# Side-chain swaps in an antibody against a DUF2442 protein

The target was a small DUF2442 domain-containing protein from Pseudomonadota bacteria, and the sequence used may be just one domain of it. The antibody's site spanned helices, strands and loops, with a mix of charged, polar and hydrophobic side chains.

Target sequence: MTISAKNVYFEKDCMWVELSDARTIGVPLVWFPRLVGASLEQLNQYELSPRGIHWDNLNEDISVEGLLKGQGDFGIFSKQSA

Starting antibody Fv: VH: EVQLVESGGGLVQPKGSLKLSCAASGFIFRFVAMNWVRQAPGKGLEWVARIRSYVRDYVTYYADSVKDRFTISRDDSQSMLYLQMNNLKTEDTAMYYCVRGFFDYWGQGTSVTVSS VL: DIQMTQSPASLSASVGETVTITCRASGNINNLVAWFQQKQGKSPQLLVYNTKVLADGVPSRFSGSGSGTQYSLKINSLQPEDFGSYYCQHDTRKSVTFGGGTKLEIK

Computed backbone of the complex, before any changes:
Amino acid sequence: MTISAKNVYFEKDCMWVELSDARTIGVPLVWFPRLVGASLEQLNQYELSPRGIHWDNLNEDISVEGLLKGQGDFGIFSKQSA
Amino acid sequence: EVQLVESGGGLVQPKGSLKLSCAASGFIFRFVAMNWVRQAPGKGLEWVARIRSYVRDYVTYYADSVKDRFTISRDDSQSMLYLQMNNLKTEDTAMYYCVRGFFDYWGQGTSVTVSS
Amino acid sequence: DIQMTQSPASLSASVGETVTITCRASGNINNLVAWFQQKQGKSPQLLVYNTKVLADGVPSRFSGSGSGTQYSLKINSLQPEDFGSYYCQHDTRKSVTFGGGTKLEIK
């Protein structure tokens, strides 16, 4: 059973991701520099796929598997969290 | 640190074929889209192809100038990016760069010369 | 496809001067503009992305601006290491377009 994102919303400096297994995880936007500078309008223009969250308007793709492992953009924060 | 190392360039005749490789390290390769960009001698930059990551099912895109002749591919288990170039033309002569998906890291390039 | 028209093609300036390089898009590009520097004999390096965000390690004398179809890179107080070629870029995910480049030379 593959865990996927069902919904995404933004509060202050965090992205909140509702998962298909009923969990909701909070992710600091600083993990993803291309999201930090974006407006709320741009952030809300995401698309969900079975494996990820995508912003074609910001050139960003986020892996749900990566989020569950505590990984950020290009591994910057994942190496720090490990 | 992120490293991208291209190889496989050389001299090839028109209508010939060549396969470029790029060894990637310092990041989790399977999560990141990859590009090839080329630069003809004394000219500007030209994007060639993109392959998206495992997260987007490895979808590929090509510049019109190379469509149906070039194939971008990747091997995530070995962190390798490839460019298969077929039916080469003299206008394909360039330095070919391996580039990480957000264009934040570029390799040093590998030179391709297509000449009779 | 969106075309990026970069101007000027070449520019001569002295150390300490301020210069501006522009790119015009043939259609709306939603602020997805990046700028690259390429020193002679080297690979390009990212300077600015998303119109105005400086890449890591880029000096604050570089700044990007623009909206709609017109975008600019400004370099304040030129230093000797700033001479080289500059390229703008637009990325739609399905296709990537670079401007024609600007060669910045010492006067």

All structures and outcomes here were predicted by computer, and none was checked in an experiment. Each mutant was built on the incumbent, the best design up to that point, and ranked against it. Antibody residues are labelled VH or VL and numbered sequentially along each chain.

## VH D104K

Reversing the charge at VH Asp104, in CDR-H3, ranked higher, and the mutant became the incumbent. The aspartate had only grazed target Phe74, and the lysine found no consistent partner.

The antibody shifted on the target, however. VH Ile28 gained packing against target Lys69 and a backbone hydrogen bond to target Gln71, while VH Arg100 bonded to the backbone of target Gly72. VL Leu32 left target Asn57, and VL Tyr49 left target Arg34. The benefit may have come indirectly, through this repositioning.

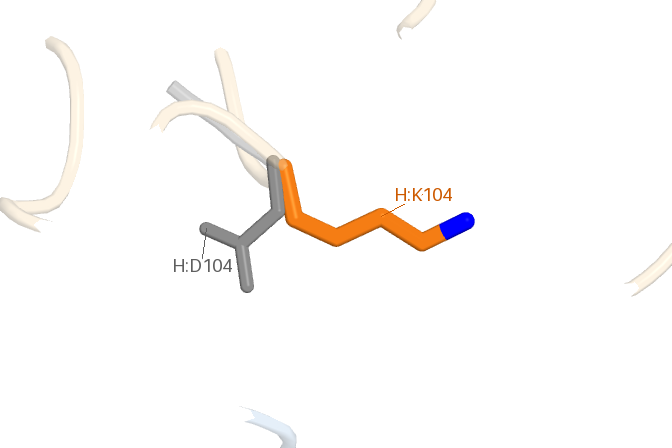
VH D104K with the old binder overlaid on the new pose, the old side chain gray and the new one orange; target residues, blue in close-ups, are too distant to appear here. Here and below, any dashes link polar atoms that lie close in one sampled model; the text goes by what most predictions agree on, which may be fewer bonds.

## VH F102E

Putting glutamate in place of VH Phe102 was expected to hurt, and the incumbent stayed. The CDR-H3 ring had rested against target Pro33, Asp73 and Phe74, whereas glutamate kept only Phe74. VH Arg100 also lost its bond to target Gly72. A carboxylate was probably a poor substitute for a ring between nonpolar side chains, especially beside an aspartate.

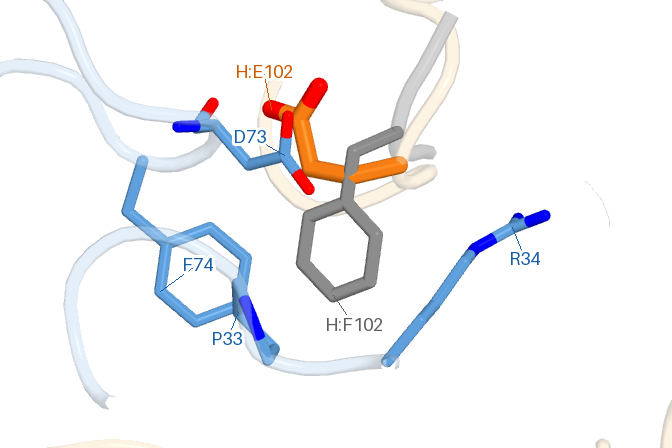
VH F102E with target Pro33, Arg34, Asp73 and Phe74.

## VL Y49W

The framework swap VL Y49W ranked lower and was dropped. Tyrosine had lain against target Pro33 and Phe74. Tryptophan kept Pro33 but traded Phe74 for Arg34, and neighbouring VL Asn50 lost its hydrogen bond to the target Pro33 backbone. The larger ring may have disturbed a close fit.

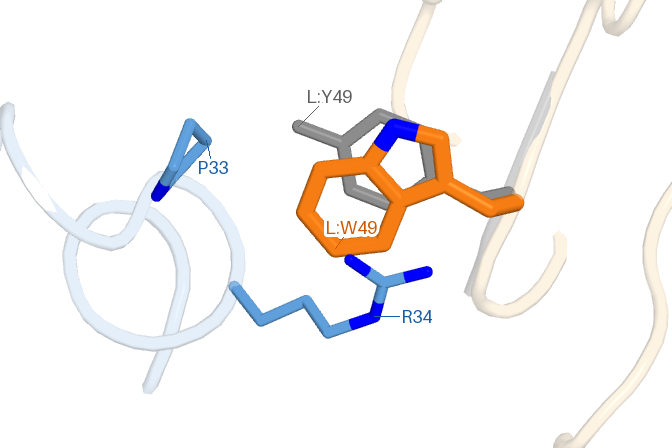
VL Y49W with target Pro33 and Arg34, the old binder overlaid on the new pose.

## VH F27Y

Adding a hydroxyl to VH Phe27, in CDR-H1, was predicted to be harmless but brought no clear gain, so phenylalanine stayed. Both rings merely brushed target Gln71 and Ile76, which likely left the hydroxyl little to do.

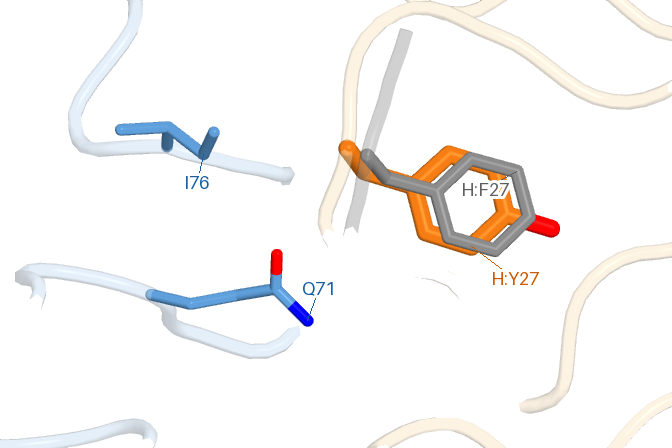
VH F27Y with target Gln71 and Ile76.

## VH R30Q/F31R/V55R

Together, VH R30Q/F31R/V55R ranked far worse and were discarded. In the incumbent, VH Arg30 had formed a salt bridge with target Glu65, though close to the like charge of target Lys69. VH Phe31 had covered target Ser63, Glu65 and Gly66, and VH Val55 in CDR-H2 had leaned on target Arg51 and Ser63.

The mutant could not be placed reliably on the target, so its contacts were uncertain. Removing a salt bridge and a ring while putting arginine beside target Arg51 could all have contributed, but no swap was tested alone.

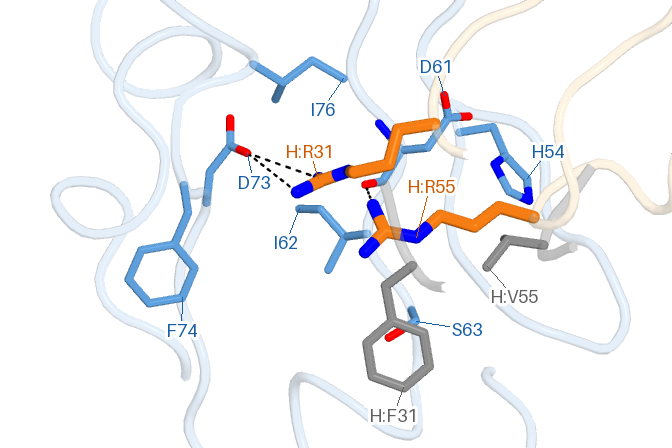
VH V55R and F31R with target His54, Asp61, Ile62, Ser63, Asp73, Phe74 and Ile76.

## VH V32F

Enlarging VH Val32 to phenylalanine gave a predicted gain and was carried forward. Valine had scarcely reached target Gln71, but the ring settled against it. Next door in CDR-H1, VH Phe31 picked up target Lys69 and Gln71 as VH Ile28 let them go, and VH Tyr54 gained a hydrogen bond to target Ser63. A side chain of this size seemed to fill space that valine had left open.

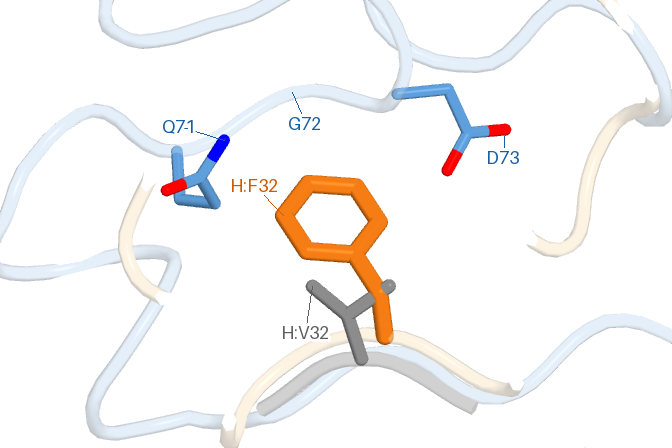
VH V32F with target Gln71, Gly72 and Asp73.

## VL N30D

The CDR-L1 swap VL N30D ranked about level with the incumbent and was not adopted. Asparagine had made no lasting contact, and aspartate only skimmed target Asn57. The position was probably too peripheral for the added charge to matter.

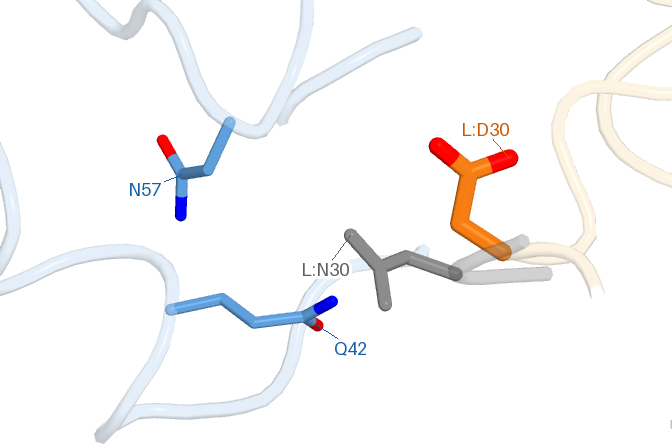
VL N30D with target Gln42 and Asn57.

## VH F32W

Going from VH Phe32 to tryptophan ranked worse, so phenylalanine remained. The bigger ring kept target Gln71 and also reached target Asp73 and Phe74, and VH Arg56 gained salt bridges elsewhere.

Meanwhile, CDR-H3 lost contacts: the hydrogen bonds from VH Arg100 to the target Asp73 backbone and from the VH Gly101 backbone to target Arg34, plus the packing of VH Phe102 against target Pro33. Tryptophan may have won its extra contact by crowding that loop.

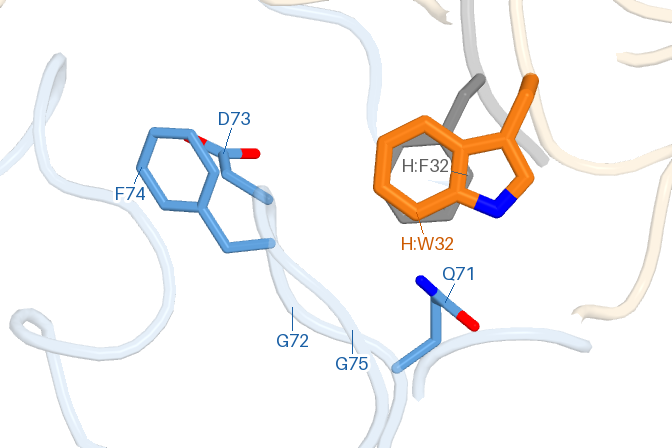
VH F32W with target Gln71, Gly72, Asp73, Phe74 and Gly75.

## VL N50D

Turning VL Asn50, in CDR-L2, into aspartate produced a large predicted loss, and the swap was rejected. The amide had hydrogen-bonded to the backbone of target Pro33, while aspartate made only glancing contact with target Arg34. VH Gly101 lost its bond to that arginine, and VH Phe102 came off the proline. Asparagine can donate a hydrogen bond to a backbone carbonyl and charged aspartate cannot, so this spot likely suited a small, neutral donor.

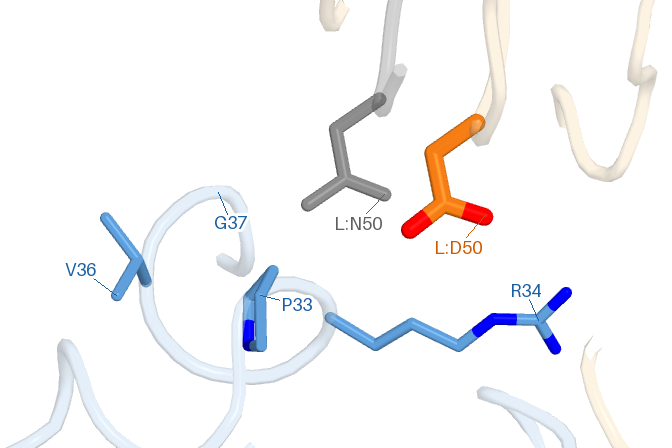
VL N50D with target Pro33, Arg34, Val36 and Gly37.

## VH F31L/D57S/Y105L

The mutant VH F31L/D57S/Y105L, with a swap in each heavy-chain CDR, ranked far lower and was set aside. VH Leu31 kept target Glu65, Gly66 and Gln71 but gave up Ser63 and Lys69. VH Ser57 offered nothing to replace the aspartate's salt bridge with target Arg51, and VH Leu105 lost the tyrosine's faint contact with target Asp73 and Phe74.

The bond from VH Gly101 to target Arg34 also disappeared. Reduced packing and the missing salt bridge were plausible causes, though their effects could not be separated.

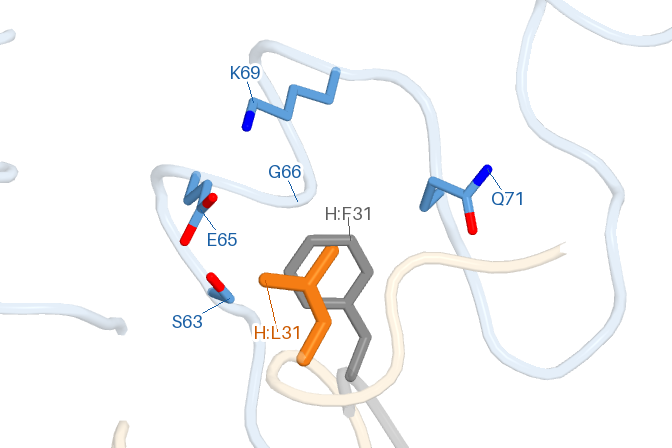
VH F31L with target Ser63, Glu65, Gly66, Lys69 and Gln71.

## VH F103D

Aspartate in place of VH Phe103 was predicted to be harmful and was not kept. Neither residue held a stable contact with the target, so direct contacts did not explain the result. Nearby in CDR-H3, however, VH Gly101 lost target Arg34, and VH Phe102 lost target Pro33 and Phe74. The original ring may have supported the loop from behind.

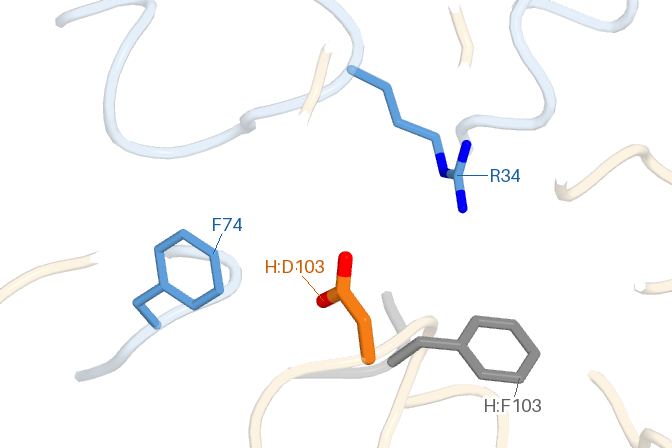
VH F103D with target Arg34 and Phe74.

## VH I28T/R30K/F31Y

With VH I28T/R30K/F31Y in CDR-H1, the design ranked worse, leaving the incumbent in place. VH Ile28 had been in marginal contact with target Lys69, Gln71 and Ile76, and threonine brushed only Gln71. VH Lys30 preserved the salt bridge with target Glu65 and no longer sat close to target Lys69. VH Tyr31 added a hydrogen bond to that glutamate but stopped packing against the lysine. These modest changes gave no clear explanation for the loss.

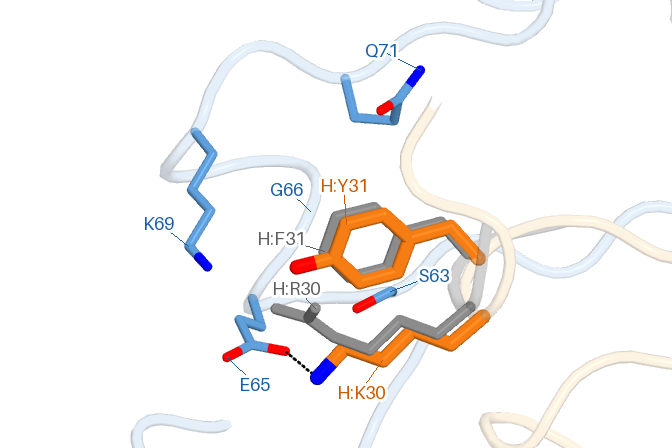
VH F31Y and R30K with target Ser63, Glu65, Gly66, Lys69 and Gln71.

## VL L32R/V53Y/T92S

The mutant VL L32R/V53Y/T92S, with a swap in each light-chain CDR, ranked better and took over as the incumbent. VL Leu32 had hardly met target Asn57, whereas arginine hydrogen-bonded to the backbone of target Arg34 and lay against target Leu58. VL Val53 had lacked a regular partner, but tyrosine reached target Val36 and Gly37. VL Ser92 kept threonine's backbone hydrogen bond to target Asn59.

Longer reach at VL positions 32 and 53 was a reasonable explanation, but the gain belonged to the set as a whole.

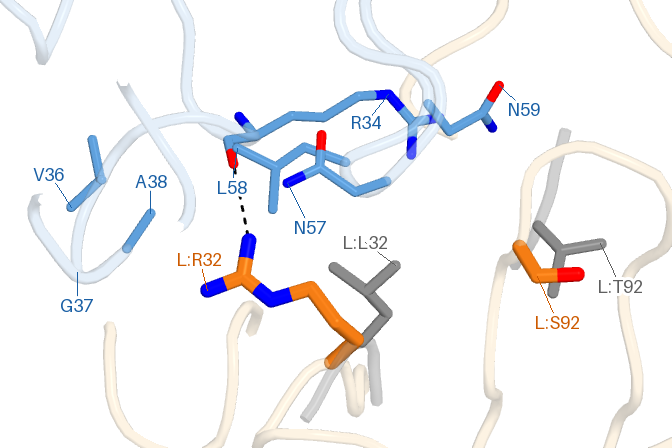
VL L32R and T92S with target Arg34, Val36, Gly37, Ala38, Asn57, Leu58 and Asn59.

## VL N50K

Replacing VL Asn50 with lysine was expected to hurt badly, and asparagine stayed. In this incumbent it had bonded to the backbones of target Pro33 and Val36. Lysine kept the Val36 bond but moved from Pro33 to target Arg34, also packing against it. VH Gly101 lost its bond to that arginine, and VH Phe32 lost contact with target Asp73.

Since both charges fared much worse here, donating hydrogen bonds was apparently not enough. The amide's size and neutrality probably mattered too.

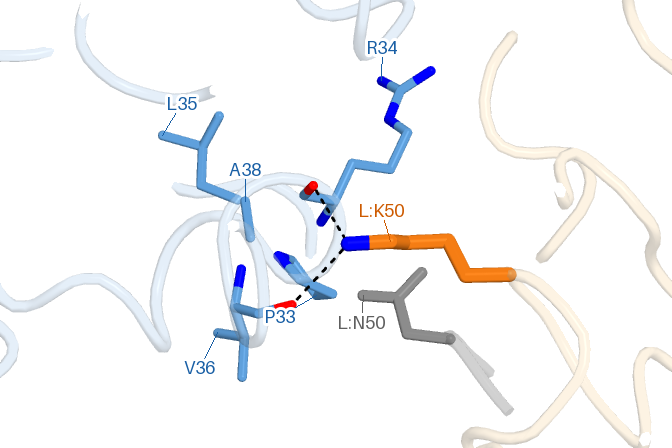
VL N50K with target Pro33, Arg34, Leu35, Val36 and Ala38.

## VH R52K

Exchanging VH Arg52 for lysine, in CDR-H2, was predicted to be helpful and was retained. Lysine preserved the salt bridge with target Asp61 and added a hydrogen bond to target Asn59.

The surrounding network rearranged. VH Arg56 gave up target Glu47 for a salt bridge with target Asp56, VL Arg93 lost its own bridge to that aspartate, and VL Asp91 lost its bond to target Asn59. VH Phe102 also gained contact with target Asp73. Lysine's smaller charged tip may have fitted this crowded polar patch better.

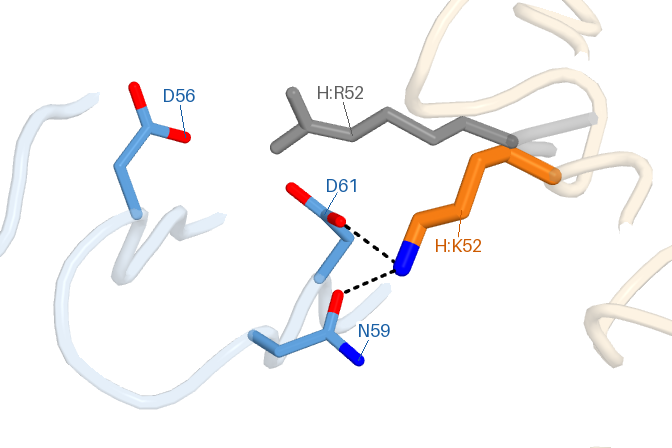
VH R52K with target Asp56, Asn59 and Asp61.

## The final design

The best design combined VH V32F/R52K/D104K with VL L32R/V53Y/T92S. It ranked far higher than the start, and its interface was predicted with confidence.

Final sequences: VH: EVQLVESGGGLVQPKGSLKLSCAASGFIFRFFAMNWVRQAPGKGLEWVARIKSYVRDYVTYYADSVKDRFTISRDDSQSMLYLQMNNLKTEDTAMYYCVRGFFKYWGQGTSVTVSS VL: DIQMTQSPASLSASVGETVTITCRASGNINNRVAWFQQKQGKSPQLLVYNTKYLADGVPSRFSGSGSGTQYSLKINSLQPEDFGSYYCQHDSRKSVTFGGGTKLEIK

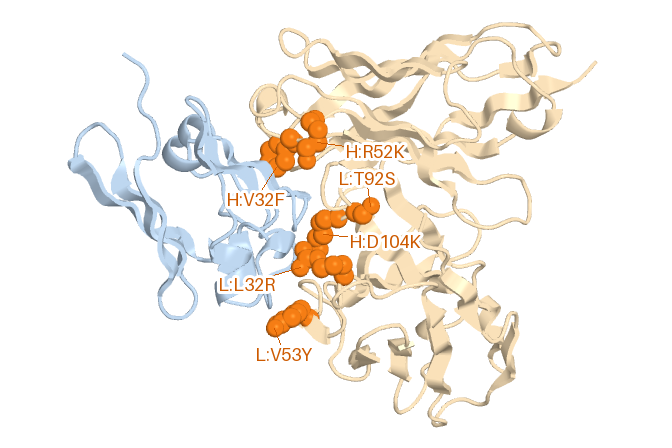
The whole final complex, with the target pale blue, the antibody pale orange and side chains that differ from the start shown as orange spheres.

## What this target wants from a binder

The predictions favored phenylalanine at VH 31, 32 and 102. The first covered the target surface from Ser63 to Gln71, the second met target Gln71 and Gly72, and the third sat among target Pro33, Arg34, Asp73 and Phe74. Beside target Pro33, they favored tyrosine at VL 49 and a small, neutral amide at VL 50. VL Arg32 and Tyr53 extended this patch, though they were tested only together with VL Ser92.

The favored design also paired opposite charges: VH Arg30 with target Glu65, VH Lys52 with target Asp61, VH Asp57 with target Arg51, and VL Asp91 with target Arg34. At VH 104, lysine was preferred to aspartate and eventually rested against target Phe74.

The predictions disfavored tryptophan at VH 32 or VL 49, acids at VH 102 or 103, either charge at VL 50, and every tested combination that replaced VH Phe31. Each mutant that lost the bond between the VH Gly101 backbone and target Arg34 ranked lower, even when it gained salt bridges elsewhere. New contacts appeared most useful when they left CDR-H3 seated on the target.